The target is a protein of the nuclear transport factor 2 family from Myxococcota, and the sequence here may be just one domain of it.

Target sequence: MRSYLPSVLALALGLSVLSGCSKTFIPNTDVEDTSDNRRIVKFCEEYRHAVEEKNVGKILGLVSPRYFEDGGNTKDDDDIDYEGLKQFLTGNFAKTEGIRYEIRYRRVTVTPSSRVYIDYTFSASWRIPGVKAEEWKHAVADNRLELVPDGESYKIVAGL

The starting design is a 70-residue minibinder: SLSEELEKKMQEAGFLGRIFVEINFDIMEQILEAKKEGNEEKAKELEKELLKIDPNDKFMKFFKKFLKEQ

Structure prediction before any mutation:
């Protein structure tokens, strides 16, 4: 049993060898295992955890202060600047309980302008109080986060 | 109905957006219930809550339009 990790690696390597140029995926994702993609998925995991923790400060630190200005805002209905996002997060998280936010990363695309698209499926549950009994809400849906490079890391410009 | 408009906005949103839409629409439902009960004090308090979490009055503007169409 202590050697099951080598056996798992041997099986994974065996599959790669049998397929020749078969891609290796980051565990629990459909994203190719490259150093760039690992950094991107790690950044997205920081965002996912910050959402589950309802950590406004951390989420704002992951979002571009120029979100509205950098052209990441393509809809009039999403015309929220950085201060507006802070107000949304603070007020709405105060009314939200028990956020569970799971993500299956499907694809990472880097455009010629260095914008990063992360396509993913999320499965989430949360609860809000109301005039009726509190109830659990559930959603499974596809979404896209959009990032721009920021030094050695990234900032979110769309897709929250 | 308000529930139909909720479903439309949910289809357009990412996860945080869905939370925001749902919470703001829940407050709108509570305002409608308070007004039906004749509880104007509760209705005014709920409107203040909505404005507090609704930057640029996005949902309040929608709600006022919705009420005109009733």
């Amino acid at each position: 049993m202590r050697s099951y990790l080598p056996s798992v690696l041997a099986l994974a390597l065996g599959l790669s060898v049998l397929s020749g140029c078969s891609k290796t995926f980051i565990p629990n994702t459909d994203v190719e295992d490259t150093s760039d993609n690992r950094r991107i998925v790690k950044f997205c995991e920081e965002y996912r955890h910050a959402v589950e923790e309802k950590n406004v400060g951390k989420i704002l630190g992951l979002v571009s202060p120029r979100y509205f200005e950098d052209g990441g805002n393509t809809k009039d209905d999403d015309d929220i600047d950085y201060e507006g996002l802070k107000q949304f997060l603070t007020g709405n998280f105060a009314k939200t309980e028990g956020i569970r936010y799971e993500i299956r990363y499907r694809r990472v695309t880097v455009t010629p302008s260095s914008r990063v698209y992360i396509d993913y499926t999320f499965s989430a549950s949360w609860r809000i109080p109301g005039v009726k009994a509190e109830e659990w809400k559930h959603a499974v849906a596809d979404n896209r986060l959009e990032l721009v490079p920021d030094g050695e890391s990234y900032k979110i410009v769309a897709g929250l | 109905s308000l529930s139909e408009e909720l479903e439309k906005k949910m289809q357009e949103a990412g996860f945080l957006g869905r939370i925001f839409v749902e919470i703001n629409f829940d407050i709108m439902e509570q305002i409608l219930e308070a007004k039906k009960e004749g509880n104007e004090e509760k209705a005014k308090e709920l409107e203040k809550e909505l404005l507090k979490i609704d930057p640029n009055d996005k949902f309040m503007k929608f709600f006022k339009k919705f009420l005109k169409e009733q």

The site spans target helices bearing Val51, Phe88, Asn92 and Lys95, strands bearing Phe122 and Trp126, and the terminal Leu160. The binder meets it mainly with its second helix. All structures and outcomes here come from computer prediction, and none from a laboratory measurement. Each candidate makes its swaps in the binder and is compared with the parent sequence, the best design so far.

What does E49I do in the binder's third helix? Computed binding goes up. Glu49 forms a salt bridge with target Lys95, whereas Ile49 packs against both Lys95 and Pro129. The pose shifts, bringing binder Ile23 against target Thr96 and Trp126 while binder Phe15 and Leu16 give up some packing. A lysine has a long hydrocarbon stem, and covering it along with the proline may be worth more than pairing with its charge. E49I enters the parent sequence.

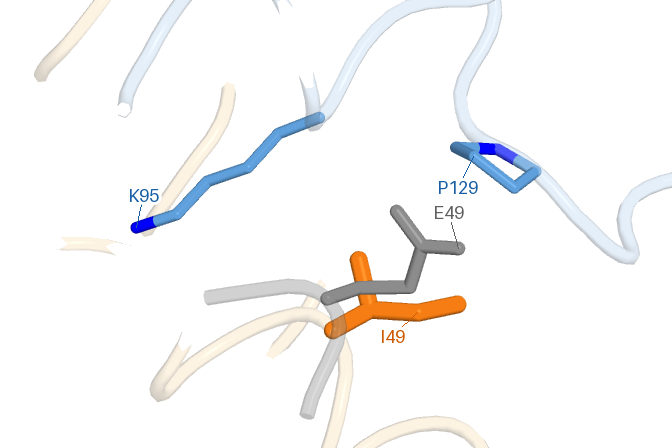
E49I near target Lys95 and Pro129, the old binder laid onto the new pose, with the old side chain gray, the new one orange and target residues blue. In every panel, a dashed line is a polar contact in that particular model; some don't hold up in repeat predictions, and the text doesn't count them.

How does Q30A+L50F fare, trimming the second helix and adding a ring to the third? Predicted affinity is about unchanged, and the parent sequence stays. Gln30 only grazes target Ile128 and Val131, so alanine has little to lose. Phe50 lacks the backbone hydrogen bond of Leu50 to target Lys95, though small gains elsewhere may compensate.

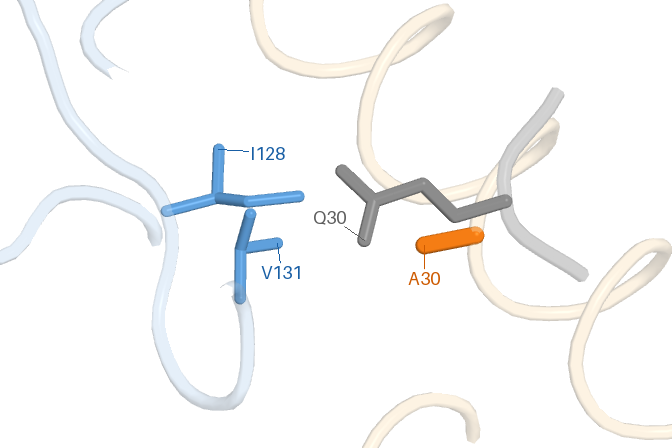
Q30A beside target Ile128 and Val131.

What about D54T+F62H, in a binder loop and the fourth helix? Computed binding goes down sharply. Position 54 merely brushes the target, at Gln87 before and Phe88 after, and neither residue at 62 makes steady contact. Yet the pose shifts, and binder Asn24 loses its hydrogen bonds to target Asn92 and Lys95. The swaps may disturb the binder's own fold, which their direct contacts cannot show.

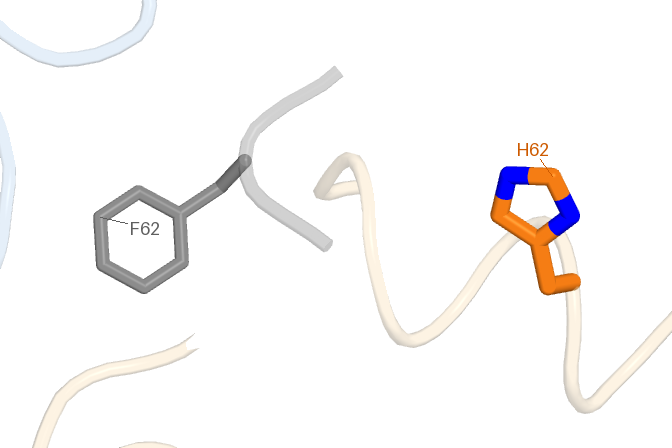
F62H, with the old binder laid onto the new pose and no target residue near enough to draw.

Can leucine serve in both the second helix and the loop, as in F20L+I53L? The pair is predicted to be harmful. Phe20 lies against target Phe88, Leu89, Asn92 and Phe93, while Leu20, in a different pose, meets Ile80 and Phe88. Leu53 keeps Asn92 but loses Gly91 and Lys95. Leucine may fill the aromatic patch less well than a ring, although either swap could be responsible.

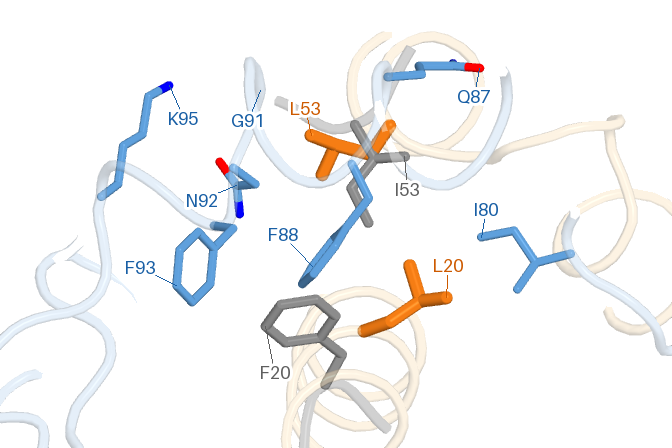
F20L+I53L among target residues including Ile80, Phe88, Asn92 and Phe93.

What follows from Q30N+K52M, which shortens an amide and removes a loop charge? Predicted affinity is higher. Where glutamine made only glancing contact, Asn30 hydrogen-bonds to target Glu135 and the backbone of Pro129. Met52 packs on target Ala94, which lysine hardly reached, and binder Ile23, Asp26 and Ile27 gain packing around target Ile128 and Pro129. Either swap could contribute, and both are carried forward.

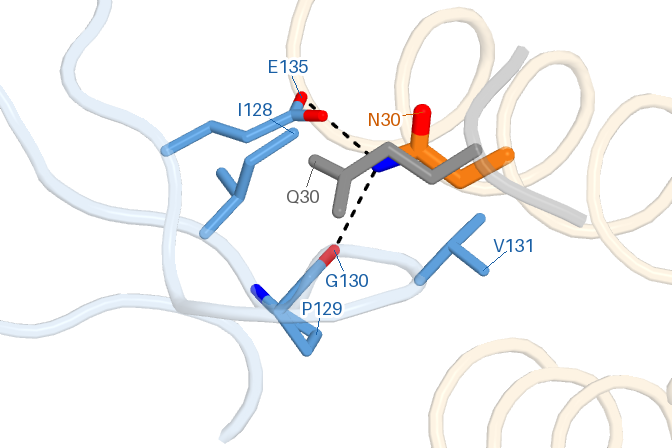
Q30N beside target Ile128, Pro129, Gly130, Val131 and Glu135.

Is there room for G14Q+N24Y, just before and within the second helix? Computed binding goes down steeply, and the candidate has no reliable placement on the target. In the parent sequence, Gly14 skims target Asn143, Gly159 and Leu160, and Asn24 hydrogen-bonds to target Asn92 and Lys95. Added bulk or the loss of those bonds could explain the result.

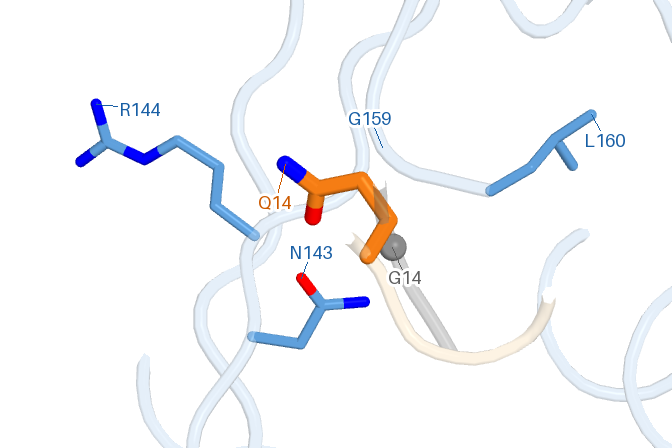
G14Q near target Asn143, Arg144, Gly159 and Leu160.

How does E5H+N30G, in the first and second helices, compare? Predicted affinity is much lower. Position 5 has no steady target contact either way. Gly30 loses the hydrogen bonds to target Pro129 and Glu135, the pose shifts, and binder Glu33 and Ala34 leave target Val131. Glycine's flexibility may loosen this end of the helix, though E5H is not cleared.

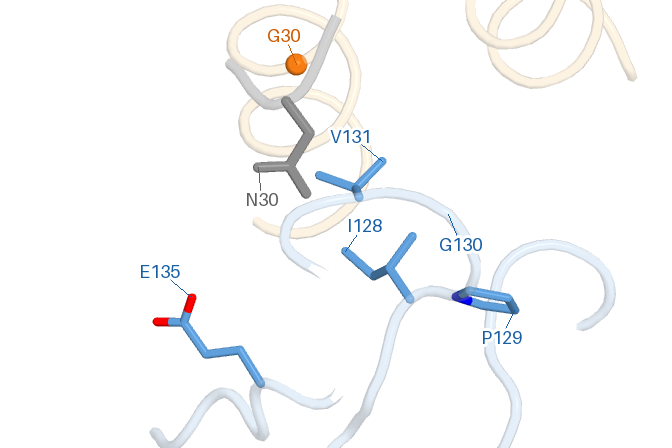
N30G near target Pro129, Gly130, Val131 and Glu135.

Does altering two charges on the second helix with R18D+E37Q matter? The pair is predicted to be harmless, with no gain to keep. Arg18 lightly touches target Phe122, Ala141 and Asp142, and Asp18 just reaches Asn143. Position 37 grazes target Val131 and Lys132 in both forms. Such marginal contacts appear to tolerate a change of charge.

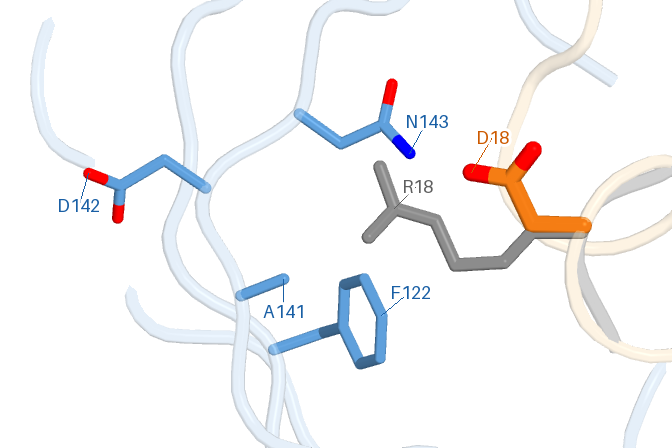
R18D near target Phe122, Ala141, Asp142 and Asn143.

And E37N on its own? Computed binding holds level, so the parent sequence stands. The shorter asparagine gives up the faint contact with target Val131 and Lys132, suggesting that it contributes little.

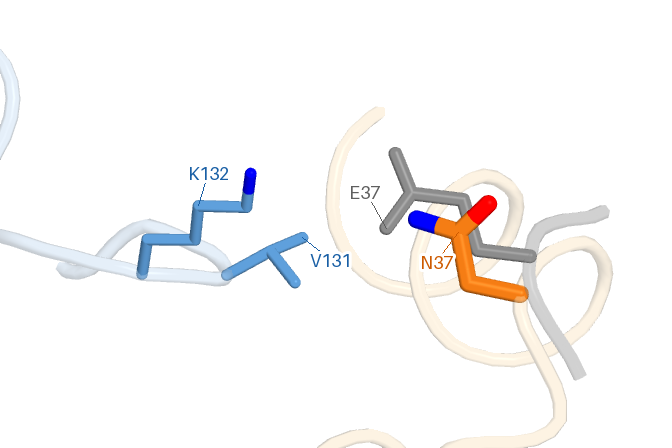
E37N near target Val131 and Lys132.

What happens with D26T+L50I, which puts beta-branched residues into two helices? Predicted affinity is lower. Thr26 still packs on target Ile128 and Lys137 but cannot form aspartate's salt bridge to the lysine. Ile50 retains the backbone hydrogen bond to target Lys95. The missing bridge is the visible change, but branching near the backbone can also strain helices, so the cause is unsettled.

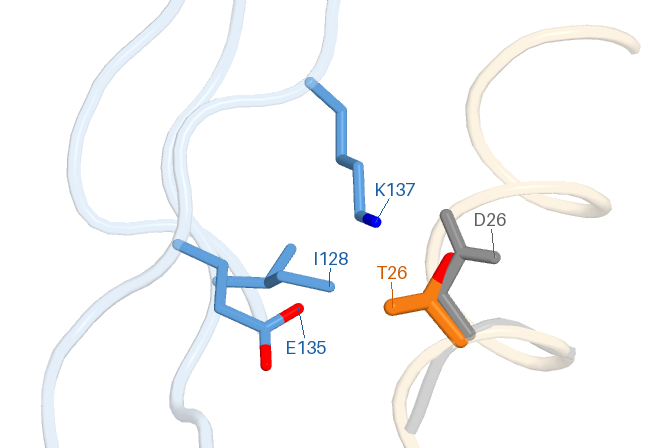
D26T beside target Ile128, Glu135 and Lys137.

What if E22M+D26G removes two acids from the second helix? Computed binding stays about the same, and neither swap is adopted. Met22 keeps glutamate's packing on target Trp126 and adds Ala139. Gly26 loses the salt bridge to target Lys137 and scarcely touches Ile128. Either the bridge is dispensable or methionine offsets its loss.

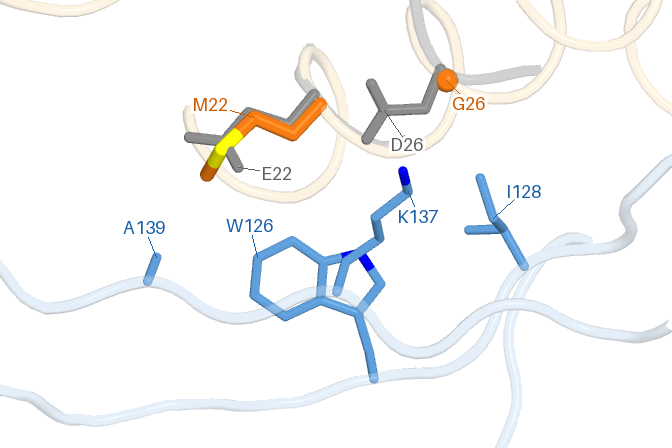
E22M+D26G near target Trp126, Ile128, Lys137 and Ala139.

How is F15Y+I19G received, early in the second helix? It is predicted to be very harmful, and no dependable pose emerges. In the parent sequence, Phe15 nestles against target Val51, Tyr101, Phe122 and Ala124, and Ile19 rests on target Trp126. Tyrosine may push a hydroxyl into a largely nonpolar pocket, while glycine removes the side chain covering the tryptophan. Either could be costly.

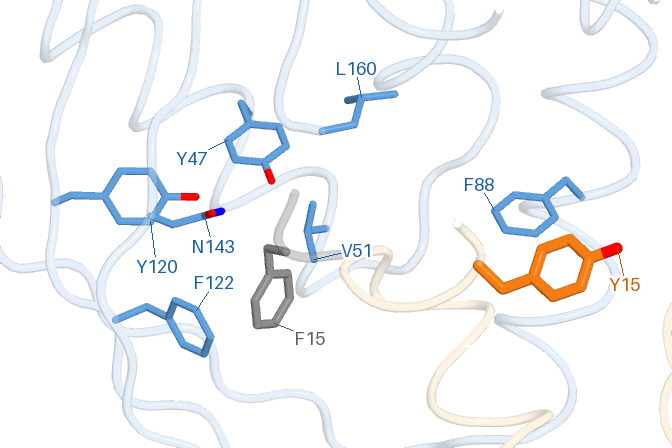
F15Y, laid onto the earlier design's pose, among target residues including Tyr47, Val51, Phe122 and Leu160.

Can both phenylalanines of that helix change, as in F15L+F20Y? Computed binding goes down a long way. In a different pose, Leu15 meets target Tyr101, Ala124 and Trp126, losing Val51, Phe122 and the backbone hydrogen bond to Leu160. Tyr20, like Leu20 earlier, lies on target Ile80 and Phe88, away from Phe93. The original rings seem to help set the binder's orientation, though their shares cannot be separated.

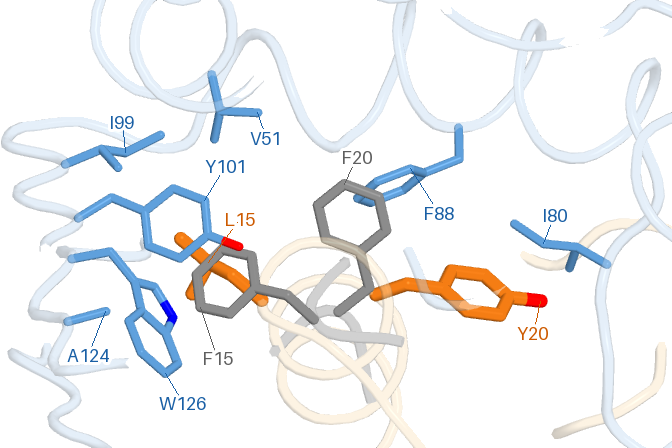
F15L+F20Y among target residues including Ile80, Phe88, Tyr101, Ala124 and Trp126.

What comes of F15I+N30D, at widely spaced points on the same helix? Predicted affinity is far lower. The pose shifts, and Ile15 keeps only target Tyr101 and Phe122. Asp30 loses both of asparagine's hydrogen bonds and just brushes target Lys132. Isoleucine probably underfills the pocket, and aspartate, with no side-chain hydrogen to donate, may be repelled by target Glu135.

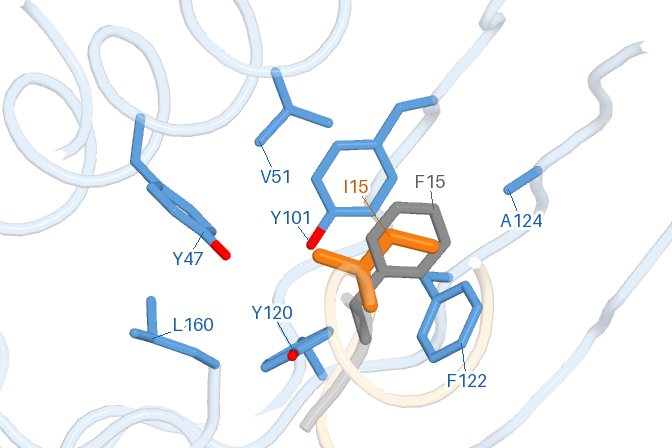
F15I among target residues including Val51, Tyr101, Phe122, Ala124 and Leu160.

What do two loop swaps, G14P+I53F, achieve? They are predicted to be neutral and are left behind. Pro14 packs on target Gly159 and Leu160, which glycine only skims, but binder Phe15 loses its packing on target Val51 and its backbone hydrogen bond to Leu160. Phe53 rests on target Gly91 just as isoleucine does. Gains and losses may cancel.

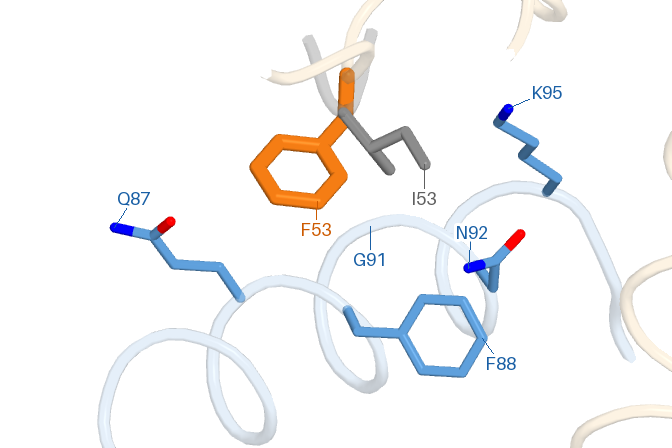
I53F near target Gln87, Phe88, Gly91, Asn92 and Lys95.

How does shrinking two second-helix residues with I19V+D26G turn out? The pair is predicted to be helpful, and both swaps join the parent sequence. Val19 packs on target Trp126 as isoleucine does, while Gly26 again gives up target Lys137 and most contact with Ile128. The contacts do not explain the gain. D26G was neutral alongside E22M, which hints at a role for valine without isolating it. The salt bridge, at least, appears unnecessary.

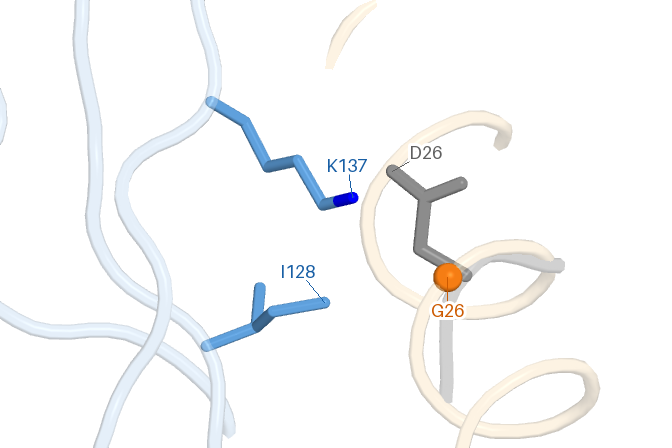
D26G beside target Ile128 and Lys137.

What is the effect of N30V+F59L, in the second and fourth helices? Predicted affinity is essentially the same, so the parent sequence remains. Val30 trades the hydrogen bonds to target Pro129 and Glu135 for packing on Val131, while keeping Gly130. Position 59 only grazes target Lys95 in either form. Nonpolar contact can apparently stand in for asparagine's bonds.

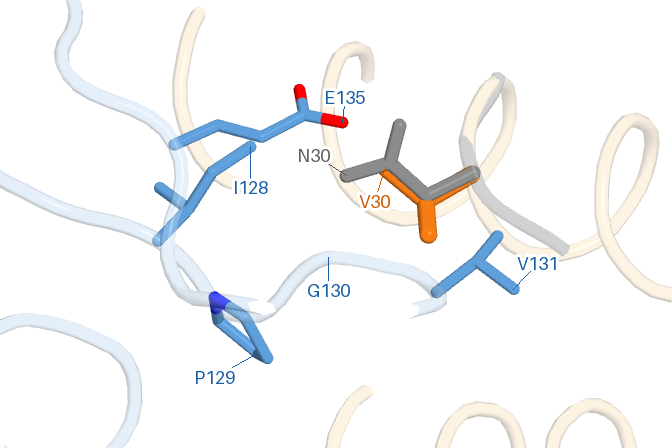
N30V beside target Pro129, Gly130, Val131 and Glu135.

What does G14T do alone, in the loop before the second helix? Computed binding goes down. Thr14 presses on target Gly159 and Leu160 more than glycine does, but binder Phe15 loses its backbone hydrogen bond to Leu160, and binder Leu16 leaves target Val51. The proline candidate lost the same bond without a net penalty, so that loss is probably only part of the reason.

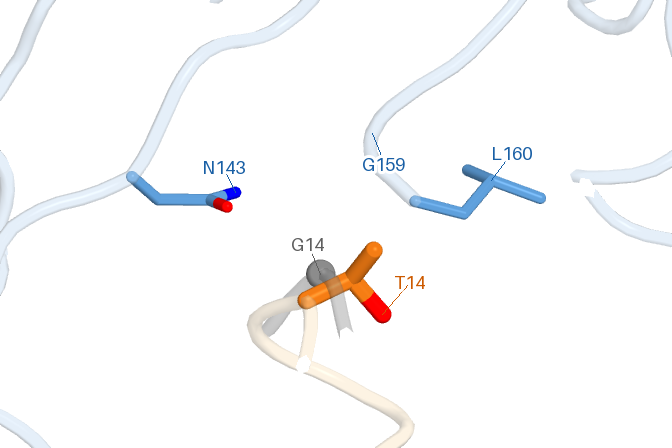
G14T near target Asn143, Gly159 and Leu160.

The best design overall carries I19V+D26G+Q30N+E49I+K52M. Its predicted affinity is far higher than the starting design's, and its interface is modelled with confidence.

Final sequence: SLSEELEKKMQEAGFLGRVFVEINFGIMENILEAKKEGNEEKAKELEKILLMIDPNDKFMKFFKKFLKEQ

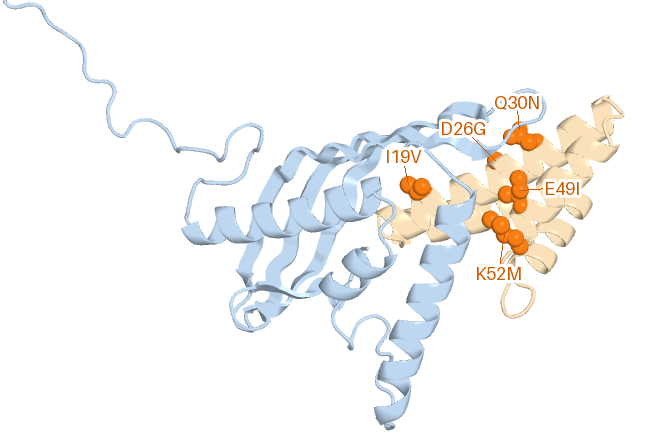
The whole final complex, with the target pale blue, the binder pale orange and side chains that differ from the start as orange spheres.

The predictions favor a helix with a hydrophobic face. Binder Phe15 fills the pocket of target Val51, Tyr101, Phe122 and Ala124, and binder Phe20 lies on target Phe88, Leu89 and Phe93. Every candidate replacing either ring fares worse, though always with a second swap. Aliphatic binder residues complete the face: Leu16 against target Val51 and Leu160, and Val19 and Ile23 against target Trp126. Glycine is the safest choice at binder position 14, next to the backbone hydrogen bonds that Phe15 and Leu16 make with target Leu160.

Around target Ala94, Lys95 and Pro129, the predictions favor nonpolar side chains such as binder Ile49 and Met52, with binder Asn24 supplying hydrogen bonds to target Asn92 and Lys95. Binder position 30 accepts asparagine or valine, while candidates with glycine or aspartate there do poorly. Salt bridges from binder positions 26 and 49 are dispensable, and positions 18 and 37 are tolerant. The changes to avoid are threonine at 14, removing the side chain at 19, bulk at 24, and changing 54 and 62 together, however little those two touch the target.